The binder covers a mixed surface on a PadR family transcriptional regulator from Lactobacillaceae: helices bearing tyrosines and basic side chains, and beside them two strands joined by a loop. The binder is an antibody Fv, and each candidate below is compared with the parent sequence, the best design up to that point. All structures and binding effects here are inferred by computation, not measured.

Target: MIQDISSQILKGILQGIMLLILDQQPEYGYGLGRKLNDYGLVAIPKGTIYPLLTTMEKRGLIEGRIQSSPAGPDRKYYFITAAGITAKNEFTNEWRQLENVVNKLLDKESKK

Starting antibody: VH: QITLKESGPTLVKPTQTLTLTCTFSGFSSSLSDPVITWIRQPPGKALEWLASISFNGEKYYNPSLKSRLTVTKDTSKNQVVLTMTNMDPVDTATYYCARAGDGGYAYWGQGTLVTVSS VL: DIQMTQSPSSLSTSVGDRVTITCRASQDIDEYLAWYQQKPGKAPKLLIYDVDVLHSGVASRFSGSGSGTDFTFTISSLQPEDVATYFCQQTKERPATFGQGTKLEIK

Co-folded model of the target and the binder:
């Protein structure tokens, strides 16, 4: 599934997708990778996810804290911040605008 | 820069209570207390997880030692304190405080050897 | 508690050799596994977490693989500074449990 999406497109949207997931609930790095897979973004490398989490934390969009799962040991969970919610909302607005442009063009294509 | 340092007595007598302090600094988040974990290693043996205290004050203990352990924090001093009652010579070990990273324990203090003998 | 069993308990090999250490969990731990290096008198050093993710600053000659109950740690080309004890840890549930270690020596 991920292999069908260009790496350029993925790089441009992955932070936004990760913020959308983290706004639903906090996640640890491996768990975030599993949720991305569940949404259909299969086989995103750990070498892509973990550096992006580090960058997002340095930018103040997320905050890492230790929190256990109900059955598990301590792990670093990432929590969305107020700045992260702002960035998520900006991404959502930009995506909706782009989606509308692309959908108008696709609708025109289908009427040929 | 994250740092952790254990302090406390290096010699205790059997039946006494051990009190160890972990002093920490350098965490990147302005909103979080660090989560500190206590782990010990008897000479020549495997590491043994003892207890942790989470950023919201939740405490977790190794079930095999739970009746003997208490962990507390003092955020004003950047300290976590472990108390272990009824010490026995088999409790002789190096005691570490540590902090988890994205997986595993990425940050460790230097450790303090605690010897329990008469 | 989840028991972690390592093999071998000690290993002696030559500089430049490939080193393989295995770890077995008493129950399925998915990919919740870390590897540590410990030198005498020092705290453990995290090398690898989530089976195959190198911790920051760790040399690329170290690698890991496996899932479920069987895991492997590899040094692709042994260096003199790699003389240490290596051990695994399950990161799935409390209490965290550790293997008893593999002492690595150079012939």
């Amino acid at each position: 599934m991920i292999q069908d999406i260009s790496s350029q497109i993925l790089k441009g949207i992955l932070q936004g997708i990760m913020l959308l997931i983290l706004d639903q609930q906090p996640e640890y790095g491996y768990g975030l990778g599993r949720k991305l897979n569940d949404y259909g973004l299969v086989a995103i490398p750990k070498g892509t996810i973990y550096p992006l989490l580090t960058t997002m934390e340095k930018r103040g969009l997320i905050e890492g804290r230790i929190q256990s799962s109900p059955a598990g040991p301590d792990r670093k969970y990432y929590f969305i911040t107020a700045a992260g919610i702002t960035a998520k909302n900006e991404f959502t607005n930009e995506w909706r605008q782009l989606e509308n442009v692309v959908n108008k063009l696709l609708d025109k294509e289908s009427k040929k | 820069q994250i740092t952790l340092k254990e302090s406390g007595p290096t010699l205790v007598k059997p039946t006494q209570t051990l009190t160890l302090t972990c002093t920490f600094s350098g965490f990147s988040s302005s909103l979080s207390d660090p989560v500190i974990t206590w782990i010990r290693q008897p000479p020549g043996k495997a590491l043994e997880w003892l207890a942790s205290i989470s950023f919201n004050g939740e405490k977790y203990y190794n079930p095999s030692l739970k009746s003997r352990l208490t962990v507390t924090k003092d955020t004003s001093k950047n300290q976590v304190v472990l108390t272990m009652t009824n010490m026995d010579p088999v409790d002789t070990a190096t005691y570490y405080c540590a902090r988890a990273g994205d997986g595993g324990y990425a940050y460790w203090g230097q450790g303090t050897l605690v010897t329990v003998s008469s | 508690d989840i028991q972690m069993t390592q093999s071998p308990s000690s290993l002696s090999t030559s500089v430049g050799d490939r080193v393989t250490i295995t770890c077995r969990a008493s129950q399925d731990i998915d990919e919740y596994l870390a590897w540590y290096q410990q030198k005498p008198g020092k705290a453990p050093k995290l090398l690898i977490y989530d089976v195959d993710v190198l911790h920051s600053g760790v040399a690329s000659r170290f690698s890991g693989s496996g899932s479920g109950t069987d895991f492997t740690f590899t040094i692709s080309s042994l260096q003199p500074e790699d003389v240490a004890t290596y051990f695994c840890q399950q990161t799935k549930e409390r209490p965290a449990t550790f293997g008893q270690g593999t002492k690595l020596e150079i012939k």

The prefixes H: and L: mark the antibody's heavy and light chains, and residues without a prefix belong to the target. Numbering runs sequentially along each chain.

How do L:Val53→Ile and L:Glu93→Lys affect the bound state? Its predicted stability is essentially unaltered, so the parent sequence stays. In CDR-L2, isoleucine keeps valine's contact with Lys46 but loses Tyr50. Position L:93, in CDR-L3, only grazes the target loop with either charge, which may explain why the reversal is tolerated.

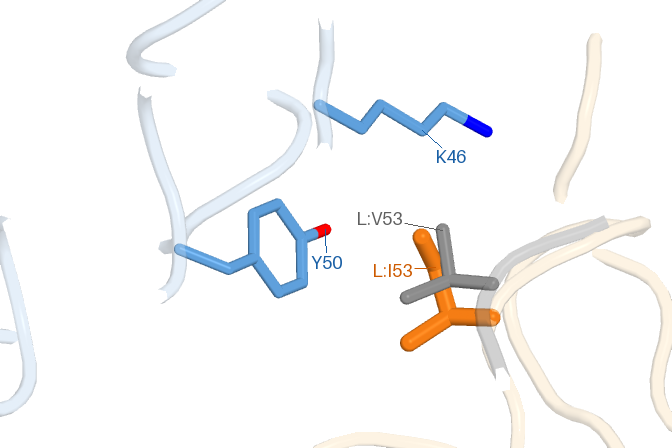
L:Val53→Ile beside Lys46 and Tyr50, with the old side chain gray, the new one orange and target residues blue. These views use one predicted model apiece and draw its polar contacts as dashes; the text counts only contacts that most of the models share.

What happens to affinity when L:Tyr32→Leu is introduced? Predicted affinity rises, and this candidate becomes the parent sequence. The CDR-L1 tyrosine hydrogen-bonds to Tyr28 and rests against Tyr28, Tyr30 and Arg75. Leucine keeps only the Tyr30 contact, while L:Asp30 also settles against that ring. A smaller hydrophobic side chain may fit more comfortably, but the contacts, mostly losses, do not explain the gain.

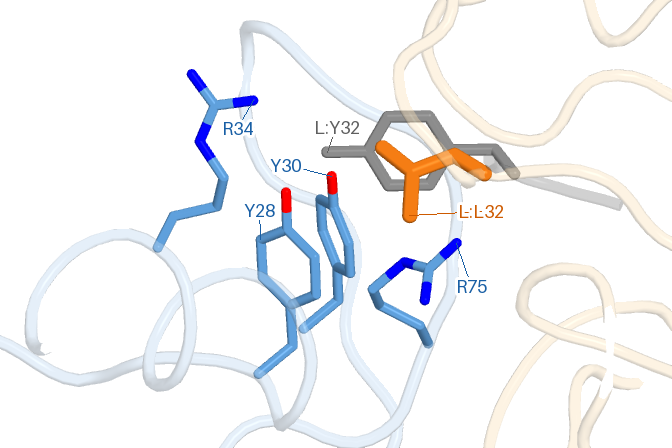
L:Tyr32→Leu with Tyr28, Tyr30, Arg34 and Arg75.

Could H:Val35→Ile together with L:Glu31→Lys boost binding? No, predicted binding is far weaker, and the model cannot place this antibody reliably. In the parent sequence, H:Val35 in CDR-H1 touches Ile66 and Asp74, and L:Glu31 in CDR-L1 forms a salt bridge with Lys46. Setting lysine against lysine is a plausible problem, though the two mutations cannot be separated here.

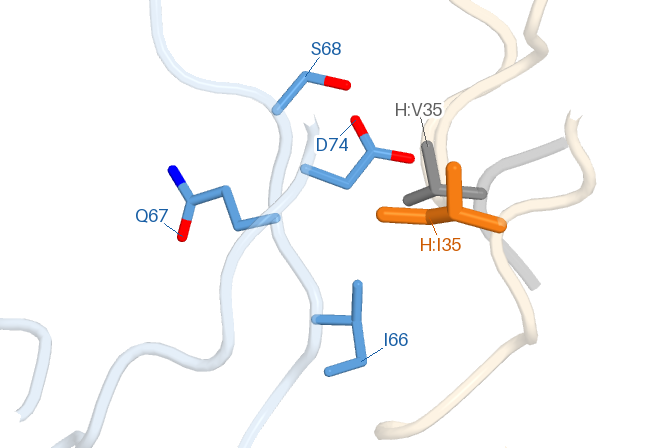
H:Val35→Ile with Ile66, Gln67, Ser68 and Asp74.

Is complex formation favoured or disfavoured by H:Ser52→Tyr and L:Ala96→Thr? It is strongly favoured in the prediction, and both are carried forward. In CDR-H2, serine hardly reaches Asp74, whereas tyrosine lies against it and hydrogen-bonds to Ser68. In CDR-L3, threonine meets Pro73, where alanine has no steady partner. Both larger side chains appear to fill space around the target loop, and either could contribute.

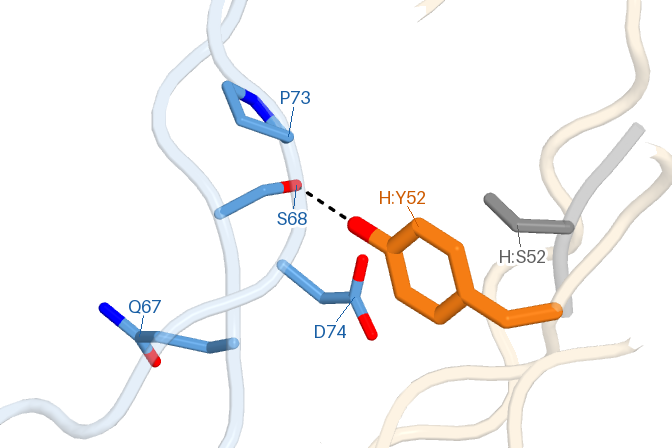
H:Ser52→Tyr with Gln67, Ser68, Pro73 and Asp74.

What does L:Arg94→Thr do to the bound state? The modelled complex is destabilised. This CDR-L3 arginine hydrogen-bonds to Ser68 and to the backbone of Ser69, Pro70, Ala71 and Gly72. Threonine keeps only the bond to Gly72, probably because it lacks the reach and the multiple donors needed to span the loop.

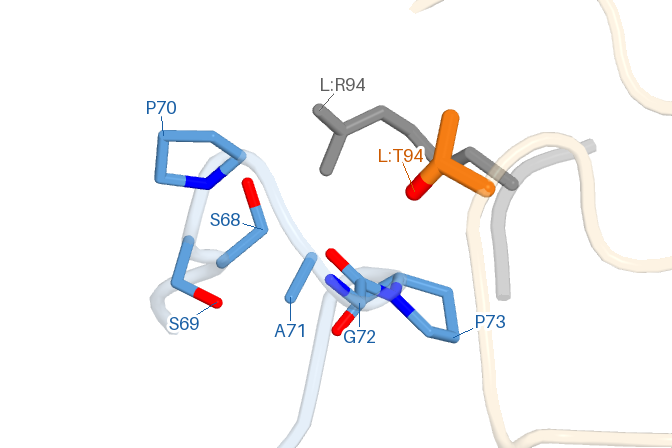
L:Arg94→Thr beside the loop from Ser68 to Pro73.

How does affinity respond to L:Arg94→Val? Computed affinity falls. Valine still sits against Gly72 and Pro73, as arginine does, but every hydrogen bond from this position disappears. Nonpolar contact alone seems a poor substitute on a loop that offers exposed backbone groups.

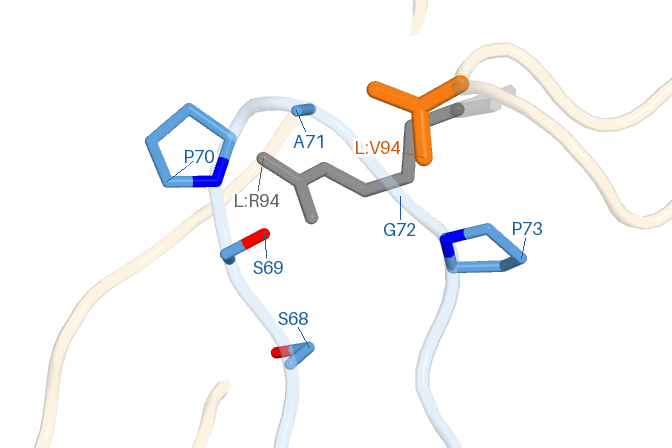
L:Arg94→Val beside the loop from Ser68 to Pro73.

Could L:Arg94→Asp strengthen binding? No, binding is expected to drop sharply. Aspartate retains the backbone-to-backbone bond with Ala71 and touches Gly72, but the rest of arginine's network is gone. Its negative side chain cannot donate hydrogen bonds and may repel the loop's carbonyl oxygens, which would explain a larger penalty than either neutral replacement.

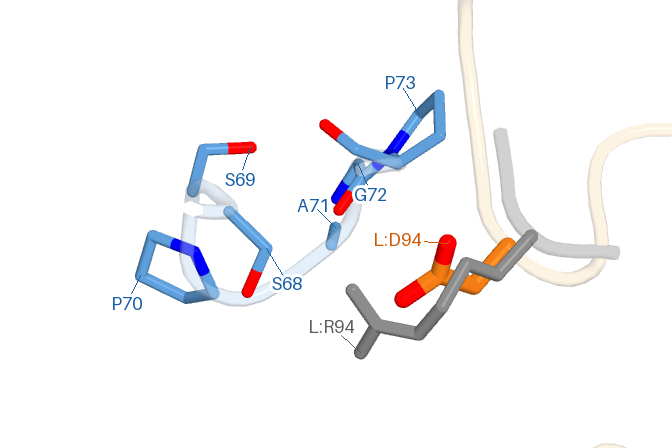
L:Arg94→Asp beside the loop from Ser68 to Pro73.

Do H:Thr37→Ser and H:Tyr52→Ser favour or disfavour complex formation? They are predicted to disfavour it. Serine at H:37, in CDR-H1, preserves threonine's hydrogen bond to Asp74. Serine at H:52 only brushes Ser68 and Asp74, giving up tyrosine's hydrogen bond and packing. That points toward the missing ring, although the pairing leaves the cause uncertain.

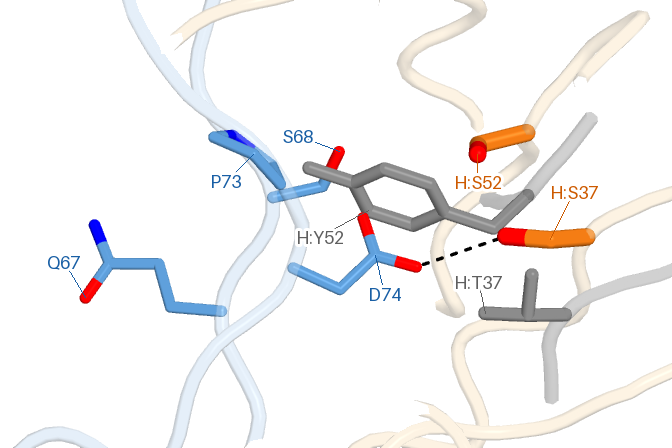
H:Tyr52→Ser and H:Thr37→Ser with Gln67, Ser68, Pro73 and Asp74.

How would you characterise the impact of L:Leu32→Val on the bound state? It is severely destabilised in the model, which finds no dependable binding arrangement. Leucine leans on Tyr30, and valine, shorter and branched closer to the backbone, may fail to reach it or may disturb CDR-L1. There are no reliable new contacts to test either idea.

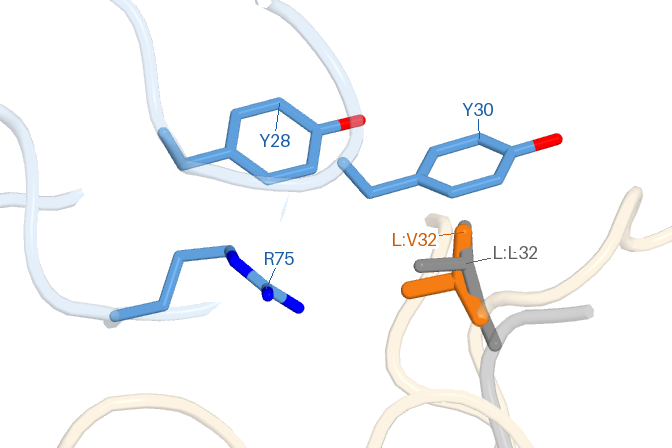
L:Leu32→Val with Tyr28, Tyr30 and Arg75.

What happens to affinity with H:Ala100→Val? It rises in the prediction, and the mutation joins the parent sequence. Alanine in CDR-H3 touches Ile66 and Asp74, while valine touches Asp74 and Arg75. Elsewhere, H:Trp49 gains a hydrogen bond to Asp74, H:Tyr52 gains one to the Ser68 backbone, and H:Ser54 meets Gln67. The extra bulk may seat the loop better, outweighing losses that include the bonds from H:Gly101 to Lys76 and from L:Arg94 to Ser68.

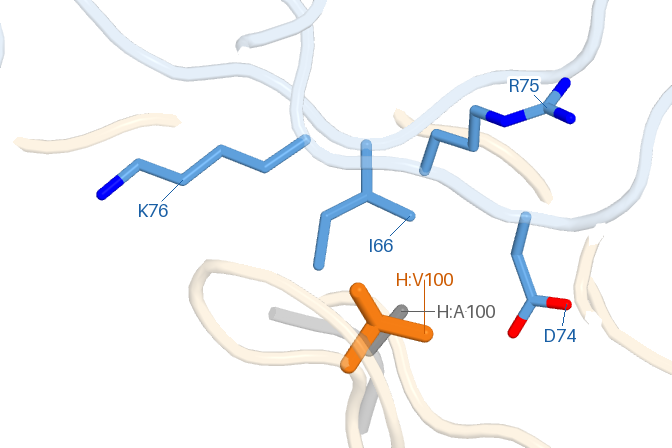
H:Ala100→Val with Ile66, Asp74, Arg75 and Lys76.

Could H:Phe55→Tyr boost binding? No, computed binding stays about level, and phenylalanine is kept. Either CDR-H2 ring lies against Arg65, Gln67 and Phe79, with the same backbone hydrogen bond to Ile66. The added hydroxyl finds no evident partner.

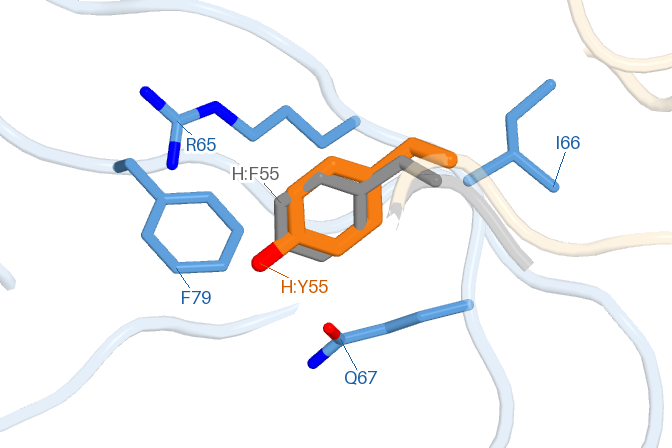
H:Phe55→Tyr with Arg65, Ile66, Gln67 and Phe79.

Is the complex favoured or disfavoured by H:Tyr52→Arg? Disfavoured, according to the prediction. Arginine forms a salt bridge with Asp74 but gives up both of tyrosine's hydrogen bonds to Ser68. H:Thr37 and H:Trp49 also lose their bonds to Asp74, so the new charge pair appears to displace partners that already serve this aspartate well.

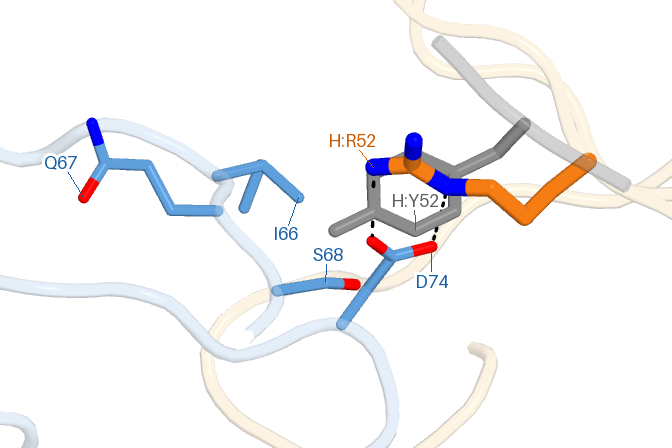
H:Tyr52→Arg with Ile66, Gln67, Ser68 and Asp74.

How does L:Asp30→Tyr affect the bound state? Its modelled stability barely changes, so the parent sequence stands. This CDR-L1 position touches target Tyr30 either way, and its salt bridge with Arg34 gives way to packing against the same arginine. The two interactions may be worth about the same here.

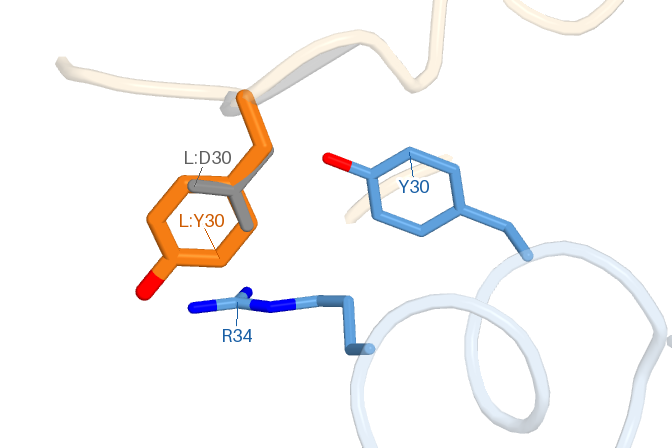
L:Asp30→Tyr with target Tyr30 and Arg34.

Where does affinity go with H:Tyr52→Ser and H:Phe55→Tyr? Predicted affinity falls. Serine again scarcely reaches Ser68 and Asp74, while tyrosine at H:55 keeps only Gln67, losing Arg65, Phe79 and the backbone bond to Ile66. Since H:Phe55→Tyr alone is about neutral, the serine is the likelier cause, perhaps by loosening CDR-H2 more widely.

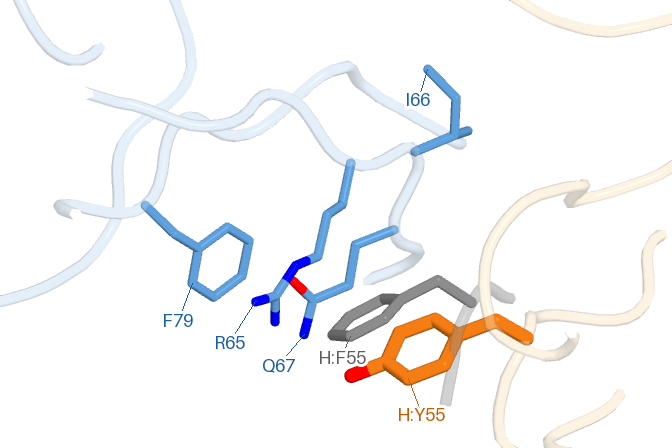
H:Phe55→Tyr with Arg65, Ile66, Gln67 and Phe79.

Could H:Val35→Ile on its own improve binding? No, it is predicted to reduce it. Both side chains touch Ile66, but with isoleucine H:Ser54 leaves Gln67 and H:Phe55 loses its backbone bond to Ile66. One extra carbon may be enough to nudge the target strand away from CDR-H2.

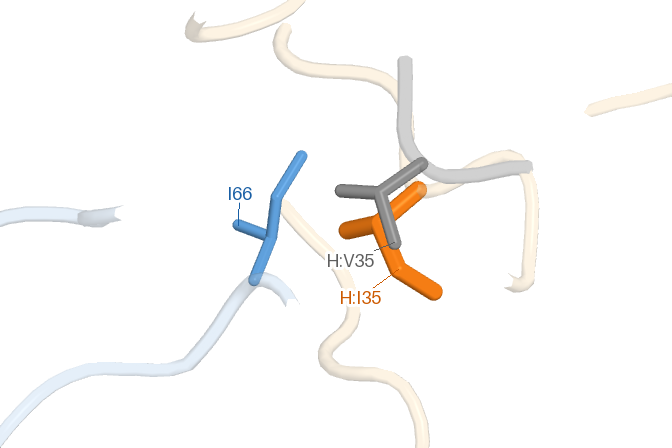
H:Val35→Ile beside Ile66.

The best design overall carries L:Tyr32→Leu, H:Ser52→Tyr, L:Ala96→Thr and H:Ala100→Val. It is predicted to bind far better than the starting antibody, with a confidently modelled interface.

Final antibody: VH: QITLKESGPTLVKPTQTLTLTCTFSGFSSSLSDPVITWIRQPPGKALEWLAYISFNGEKYYNPSLKSRLTVTKDTSKNQVVLTMTNMDPVDTATYYCARVGDGGYAYWGQGTLVTVSS VL: DIQMTQSPSSLSTSVGDRVTITCRASQDIDELLAWYQQKPGKAPKLLIYDVDVLHSGVASRFSGSGSGTDFTFTISSLQPEDVATYFCQQTKERPTTFGQGTKLEIK

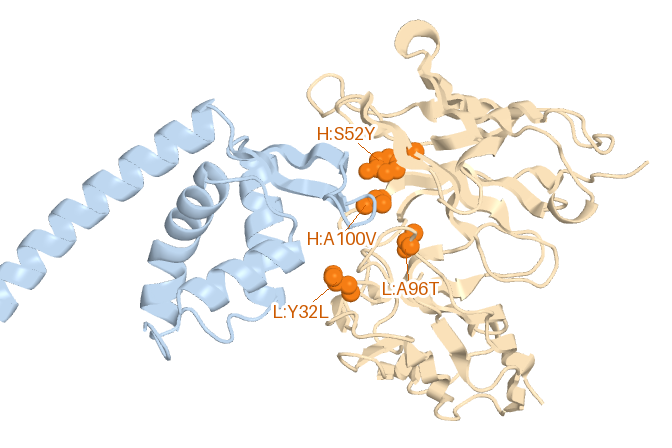
The final complex, with the target pale blue, the binder pale orange and side chains that differ from the start shown as orange spheres.

So what does this target want from a binder? Around its loop, the predictions favour a long hydrogen-bond donor, arginine, at L:94, a tyrosine at H:52 that reaches both Ser68 and Asp74, and a compact hydrophobic valine at H:100. Threonine at L:96 belongs to the best design but is never tested alone. Asp74 takes hydrogen bonds from the neutral side chains of H:Thr37, H:Trp49 and H:Tyr105. Along the strands, valine suits H:35, and either phenylalanine or tyrosine serves at H:55.

On the helical side, the predictions favour leucine at L:32 against Tyr30. The best design also keeps acidic L:Glu31 and L:Asp52 facing Lys46, while L:30 accepts aspartate or tyrosine. The changes to avoid are short or acidic replacements at L:94, serine or arginine at H:52, valine at L:32, isoleucine at H:35 and, less certainly, a positive charge at L:31.